Designing a minibinder against a Halomonas DUF6957 domain-containing protein

Target sequence: MILTQEDRKKEEDALRERYRDKYPAEDLEQFIQQLCQVRVIRARETWEVESESDKKASVVRAWEIVNVIDADTPMKFLFSDEVVSDYKCRFARGDYVFTSLIIHFDEETGLVQTGNSLYCLSGDGEEVNATLREAYNMRTLGQSLHMLRAVERDLGPNSAITGPDKDD

Starting binder: QRFTEREREILRELEARQRKLRRKVRRLFREIAEKGRPSEKEVRELILAIKEVRSLARVIERLFP

Computed backbone of the complex, before any changes:
């Protein structure tokens, strides 16, 4: 899901409010700017044209490349809630994917290799930055980063979806 | 793989339950996002569903590490 400028500002403001008590003002702004950093990746061509490599890859739309910015080691994951085709027939329509660690992303071809699978990125998507808790919630709840942030904004003081176990 | 067939069957049942709970959470998220101002009841339902998903994930990890 690619946000409008208005929606990006709403997301940023909500995150600023959520973290205001965890950082001094200068550190907060740096953290929020990093956390809200987005790189839109425009599709270069249609991925629905079949090839022998497409035969072994799953095709996804509405995808996010997720950089975890507060982990001890660099981690990237692929999220999509619109699986167009799954060559292993693992996913029903309406399912989501949150992959294992990305080993390689070829932006020219749109191919993403994870530890156990290959994915073709269809359409436009985004590279986004998330906290480890946000990535955990994306994996366990099956929601895009922007959806999690939008719903959390709407819930207000109810923060149960922001992290594992602390709000149980 | 070190799990017995009985243990594998239990794991399959737990994973099936987890998929069902995850689909419920995804539905509730979409409904709240479309509405934009969730009721107190809708918020409670979502929070309970999230807790169920997390609780089951912890059980699975503890029993089948």
């Amino acid at each position: 899901m690619i946000l409008t400028q208005e929606d990006r500002k709403k997301e940023e403001d909500a995150l600023r409010e959520r973290y205001r008590d965890k950082y001094p003002a200068e550190d907060l702004e740096q953290f929020i700017q990093q956390l809200c950093q987005v790189r839109v990746i425009r599709a270069r061509e249609t991925w629905e044209v079949e090839s022998e490599s497409d035969k072994k890859a799953s095709v996804v739309r509405a995808w996010e490349i997720v950089n975890v910015i507060d982990a001890d080691t660099p981690m990237k994951f692929l999220f999509s809630d619109e699986v167009v085709s799954d060559y292993k027939c693992r996913f029903a329509r309406g399912d989501y994917v949150f992959t294992s660690l990305i080993i390689h992303f070829d932006e020219e071809t749109g191919l993403v290799q994870t530890g156990n699978s290959l994915y073709c990125l269809s359409g436009d998507g985004e590279e986004v930055n998330a906290t480890l808790r946000e990535a955990y919630n994306m994996r366990t709840l099956g929601q895009s980063l922007h959806m999690l942030r939008a719903v959390e904004r709407d819930l207000g003081p109810n923060s149960a979806i922001t992290g594992p176990d602390k709000d149980d | 793989q070190r799990f017995t067939e009985r243990e594998r069957e239990i794991l399959r049942e737990l994973e099936a339950r987890q998929r069902k709970l995850r689909r419920k959470v995804r539905r509730l998220f979409r409904e709240i996002a479309e509405k934009g101002r969730p009721s107190e009841k809708e918020v409670r339902e979502l929070i309970l569903a999230i807790k169920e998903v997390r609780s089951l994930a912890r059980v699975i990890e503890r029993l089948f590490p």

All structures and binding effects described here are computed predictions; none has been measured.

Q: In the binder's first helix, Ala33 rests against target Met147. Does the A33P candidate gain or lose predicted affinity compared with the starting design?

A: It loses predicted affinity, and the model cannot place it reliably on the target. Proline lacks a backbone NH and probably distorts the helix. The starting binder remains the working design.

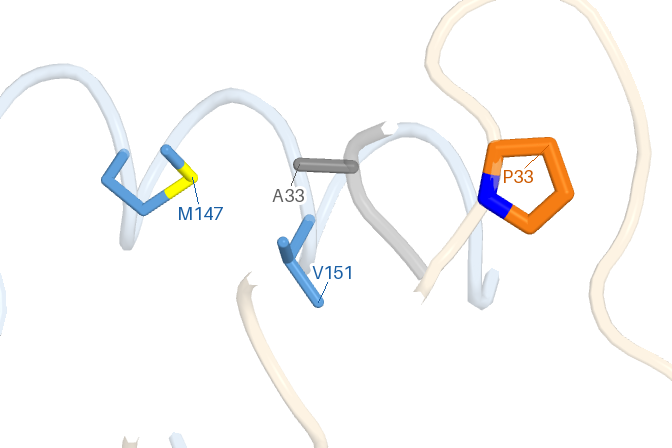
A33P overlaid on the earlier pose near target Met147 and Val151, with the old side chain gray, the new one orange and target residues blue. These views use one predicted model apiece and draw its polar contacts as dashes; only those that persist from model to model count as bonds in the text.

Q: Binder Arg26, in the first helix, hydrogen-bonds to the backbone of target Gly94. Arg58, in the second, grazes target Asp165 and Asp168. Rate R26W+R58V: helps, hurts, or neutral?

A: It hurts predicted binding, and no dependable complex emerges. Removing two positive charges near acidic target loops may be the cause, but neither edit can be blamed individually.

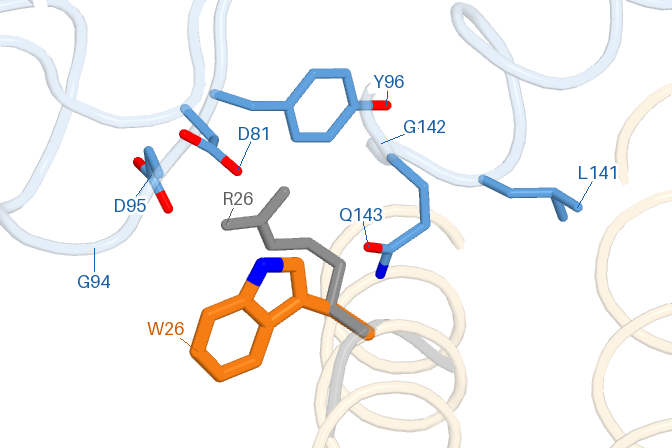
R26W overlaid on the earlier pose beside target Asp81, Gly94, Tyr96 and Gln143.

Q: Gly36, in the binder's connecting loop, brushes target Asp154, while Arg58 lies near target Asp165 and Asp168. Does G36D+R58M strengthen binding?

A: No, predicted binding gets weaker, with the binder's position uncertain. Both edits make the binder more negative beside target aspartates, and the loop may also need glycine's flexibility.

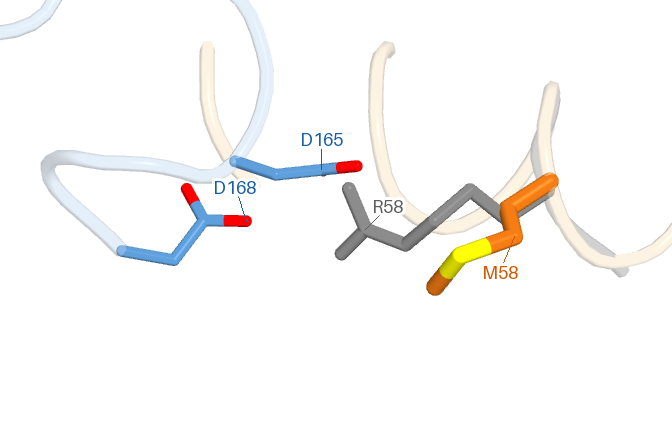
R58M overlaid on the earlier pose near target Asp165 and Asp168.

Q: Lys51, in the binder's second helix, has no lasting contact with the target. Explain whether K51E gains or loses affinity.

A: Neither; predicted affinity is about conserved. Glu51 makes no lasting contact either, which probably explains why the charge reversal is tolerated. The working design keeps lysine.

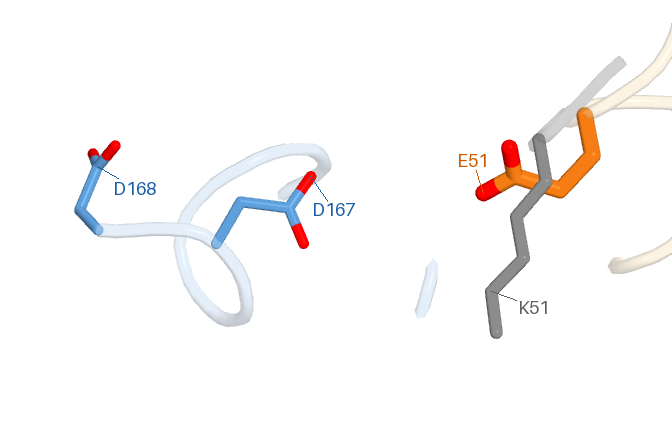
K51E with target Asp167 and Asp168.

Q: Glu13, in the binder's first helix, does not consistently touch the target. Rate E13R: helps, hurts, or neutral?

A: It helps predicted binding, and E13R enters the working design. Arg13 also stays clear of the target, so the contacts do not explain the gain.

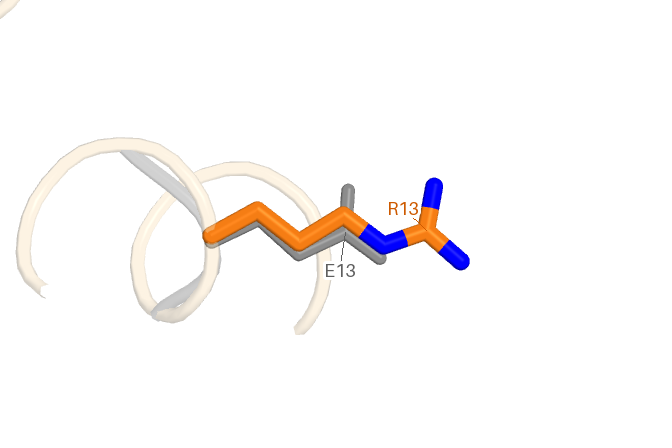
E13R with the earlier binder overlaid on the new pose and no target residue near enough to draw.

Q: Binder Phe29, in the first helix, nestles among target Gln143, Met147, Leu148, Val151 and Ile161. Ile50, in the second, meets target Leu141 and Ile161. Does F29M+I50Y strengthen binding?

A: No, computed binding gets weaker, and no trustworthy arrangement is found. Both edits reshape the contact with one largely hydrophobic patch. Tyrosine may be too bulky or polar there, though this pair cannot separate the two effects.

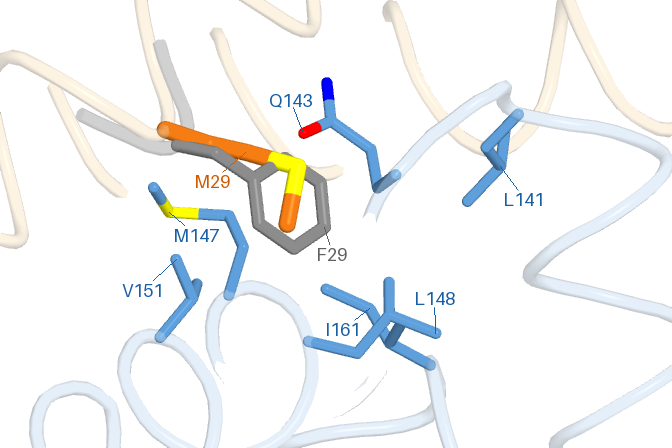
F29M among target Gln143, Met147, Leu148, Val151 and Ile161.

Q: F29L alone replaces the binder ring that sits against target Gln143, Met147, Leu148, Val151 and Ile161. Does this candidate gain or lose affinity?

A: It loses predicted affinity and has no well-defined placement. Leucine is hydrophobic, but its short, branched shape may fit this patch poorly. Phe29 stays in the working design.

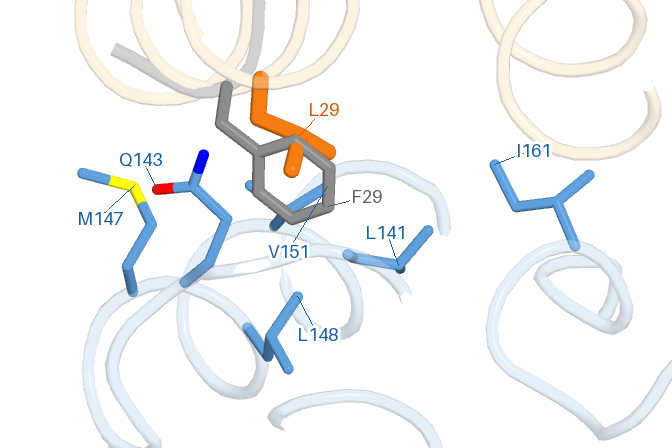
F29L beside target Leu141, Met147, Leu148, Val151 and Ile161.

Q: In the working design, first-helix Arg22 forms a salt bridge with target Asp95 and leans on target Tyr96. Rate R22Q: helps, hurts, or neutral?

A: It helps in the prediction and is carried forward. Gln22 gives up the salt bridge but still lies against Tyr96, and it hydrogen-bonds to that residue and to the backbone of target Thr140. Binder Val25 now reaches target Leu141, while binder Arg26 trades packing on target Asp81 for Tyr96 and Gly142. The shorter amide, able to donate and accept hydrogen bonds, seems to let the helix settle between these loops and the neighboring target helix.

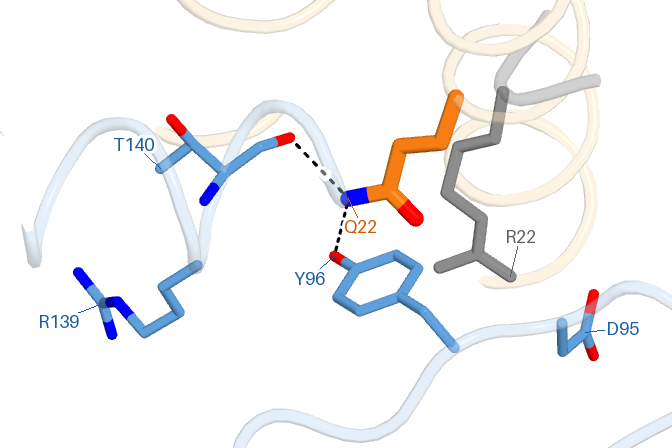
R22Q with target Asp95, Tyr96, Arg139 and Thr140.

Q: Binder Arg19, in the first helix, only skims target Asp95. Phe29 now contacts target Leu141, Gln143, Leu148, Val151 and Ile161. Does R19F+F29M strengthen binding?

A: Yes, it strengthens predicted binding, and both edits join the working design. Phe19 lies against target Asp95 and Tyr96, and Met29 retains the old contacts except Leu141. Binder Gln22 adds contact with Leu141 and a hydrogen bond to the backbone of target Arg139, which also forms a salt bridge with binder Glu61. Binder Arg26 loses its bond to target Gly94. An aromatic ring beside tyrosine and a flexible chain in the hydrophobic patch could each contribute.

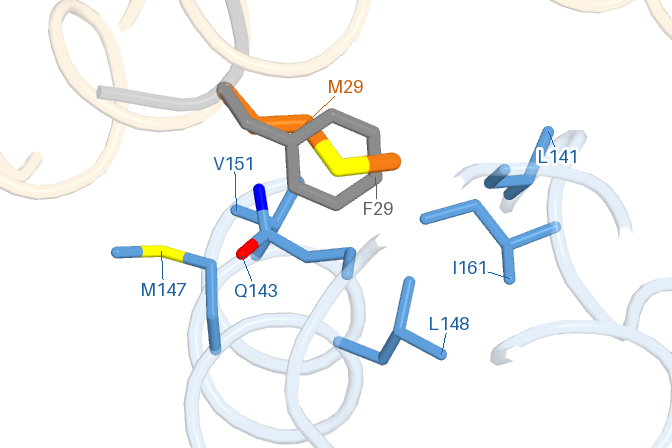
F29M amid target Leu141, Gln143, Leu148, Val151 and Ile161.

Q: Binder Ala33 touches target Met147. Arg54, in the second helix, hydrogen-bonds to target Asn137 and the backbones of Ala160 and Ile161, and pairs with target Asp168. Explain whether A33S+R54Y gains or loses affinity.

A: It is predicted to lose affinity. Ser33 still touches Met147. Tyr54 keeps the bonds to Asn137 and Ile161 and lies against target Tyr136, Thr140, Leu141 and Gly163, but the Ala160 bond and the salt bridge disappear. The added packing may not repay the lost charge, or serine may suit the helix and its nonpolar neighbor less than alanine does.

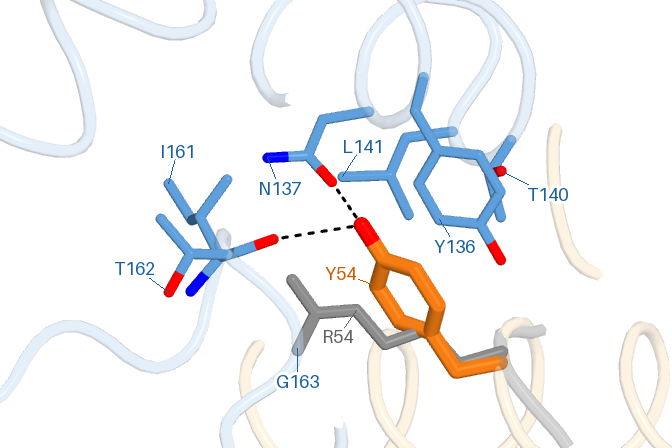
R54Y with target Tyr136, Asn137, Thr140, Leu141, Ile161 and Gly163.

Q: Binder Met29 sits against target Gln143, Leu148, Val151 and Ile161. Rate M29F: helps, hurts, or neutral?

A: It hurts modelled binding. The ring adds target Met147 to those contacts, but binder Gln22 loses touch with target Leu141. This single edit shows that methionine is favored in this background. With leucine's earlier result, it suggests that a long, unbranched, adaptable chain fits best.

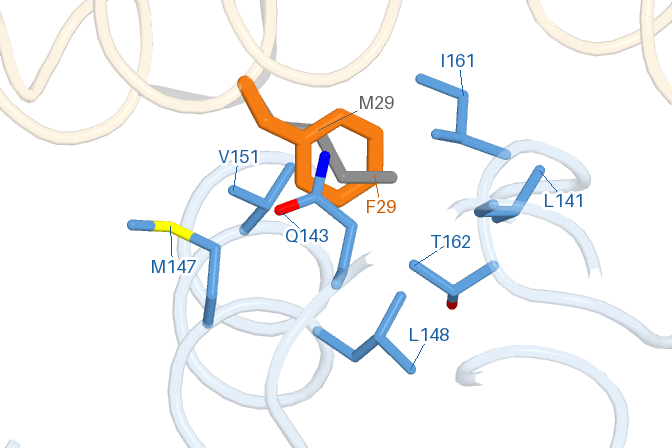
M29F among target Gln143, Met147, Leu148, Val151 and Ile161.

Q: Ile32, late in the binder's first helix, makes only glancing contact with target Val151 and Asp154. Does I32W strengthen binding?

A: No, binding is expected to weaken. Trp32 hydrogen-bonds to Asp154 and presses on it and target Leu155, and binder Arg26 and Glu61 pick up contacts. However, binder Val25 leaves target Leu141 and binder Val43 leaves Leu155. The large ring probably displaces useful hydrophobic packing, so Ile32 stays.

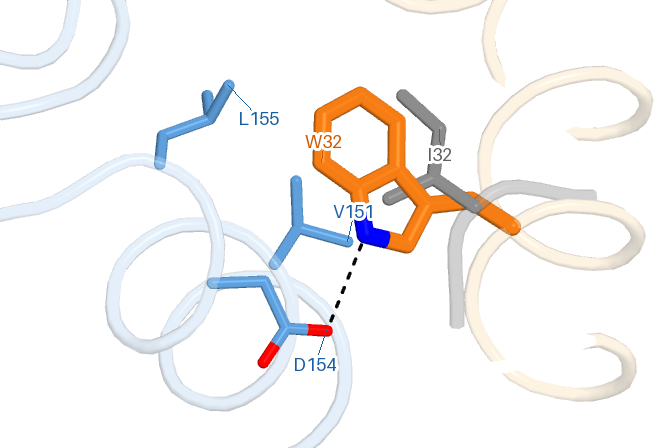
I32W beside target Val151, Asp154 and Leu155.

Q: Ile47, in the binder's second helix, rests on target Ala160. Does the I47R candidate gain or lose affinity?

A: It gains predicted affinity and becomes the working design. Arg47 still rests on Ala160, presumably through its nonpolar stem. Binder Pro38 now meets target Asp154, while binder Arg54 loses its bond to the Ala160 backbone. Positive charge may suit this acidic side of the target, but Arg47 forms no salt bridge, and the contacts offer no clear explanation.

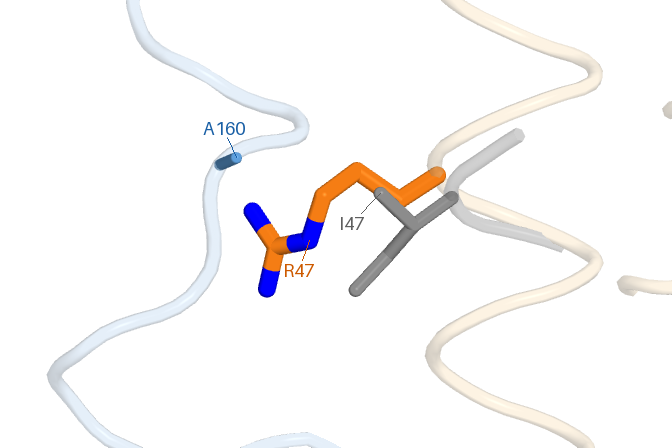
I47R next to target Ala160.

Q: Binder Met29 contacts target Gln143, Leu148, Val151 and Ile161, and Ile32 grazes target Val151 and Asp154. Rate M29F+I32W: helps, hurts, or neutral?

A: It hurts predicted binding badly. Phe29 adds target Met147, Trp32 lies on Val151 and Asp154, and the binder's second helix gains some contacts. Yet binder Gln22 parts from target Leu141, Arg26 from target Gln143, and Pro38 from Asp154. Each edit was unfavorable alone, and two rings a helical turn apart probably crowd the interface.

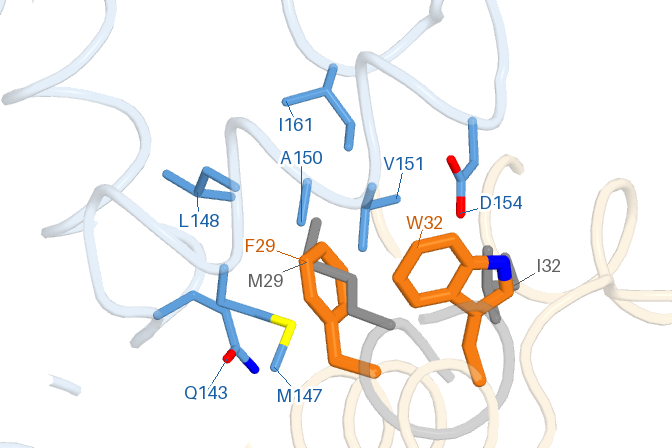
M29F+I32W with target Gln143, Met147, Leu148, Val151, Asp154 and Ile161.

Q: Binder Ile32 lightly touches target Val151 and Asp154, while second-helix Glu61 currently has no steady partner. Does I32W+E61N strengthen binding?

A: No, predicted binding gets much weaker. Trp32 covers target Val151, Asp154 and Leu155, and Asn61 finds no partner. Despite small gains elsewhere, binder Gln22 and Val25 both leave target Leu141, and binder Arg26 loses its bond to target Gln143. Tryptophan again seems to unseat the first helix, though E61N may add to the loss.

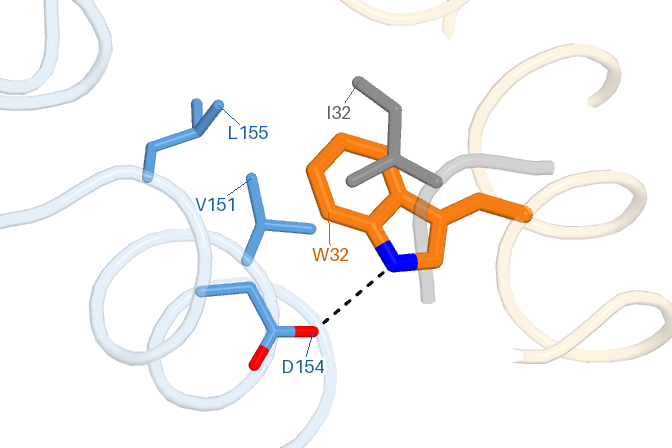
I32W against target Val151, Asp154 and Leu155.

Q: With Arg47 in the working design, binder Met29 still meets target Gln143, Leu148, Val151 and Ile161. Explain whether M29F gains or loses affinity here.

A: It loses computed affinity. Phe29 adds target Met147, binder Ile32 closes on Val151, and binder Arg54 regains its bond to target Ala160, but binder Arg26 loses its bond to Gln143. The rigid ring probably gains local packing at the expense of the fit farther along the helix. Met29 stays.

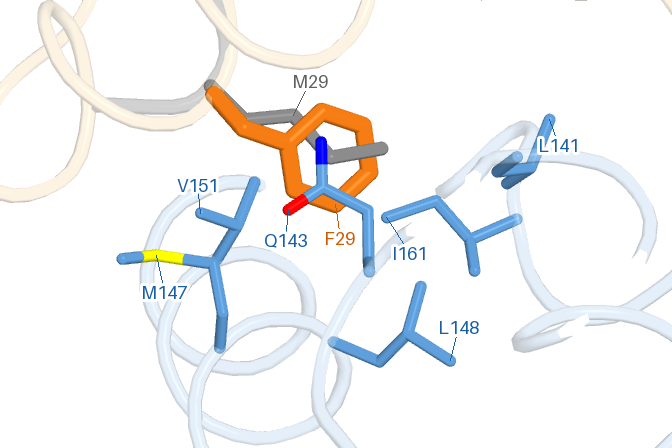
M29F surrounded by target Leu141, Gln143, Met147, Leu148, Val151 and Ile161.

The best design carries E13R+R19F+R22Q+F29M+I47R. It is predicted to bind far better than the starting binder, with a confidently modelled interface.

Final binder: QRFTEREREILRRLEARQFKLQRKVRRLMREIAEKGRPSEKEVRELRLAIKEVRSLARVIERLFP

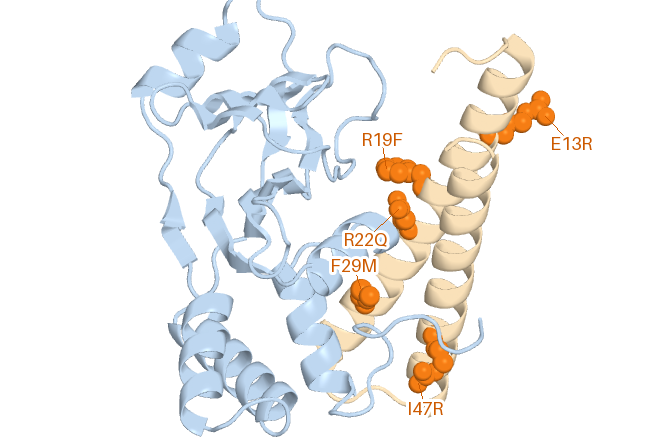
The final complex, with the target pale blue, the binder pale orange and side chains that differ from the start as orange spheres.

The predictions favor a binder that covers the target's hydrophobic patch of Leu141, Met147, Leu148, Val151, Leu155 and Ile161 with modestly sized side chains. Flexible methionine at binder position 29 is central, supported by Val25, Ala33, Val43 and Ile50. Around target Tyr96, they favor an amide at binder position 22 that can also reach the Arg139 and Thr140 backbone. Phe19 packs here too, although its contribution is never isolated.

Binder arginines supply most of the remaining polar contacts: Arg23 with target Asp95, Arg26 with Asp81 and Gln143, Arg54 with Asn137 and the Ile161 backbone, and Arg58 with Asp168. Arginine is also favored at binder positions 13 and 47, for less clear reasons.

The predictions argue against proline at binder position 33, tryptophan at 32, and leucine or phenylalanine at 29. They also counsel caution in replacing Arg26, Ile50, Arg54 or Arg58, though these are changed only in paired edits. A bigger side chain that touches more of this target often costs contacts elsewhere, so judge it by how the whole binder sits.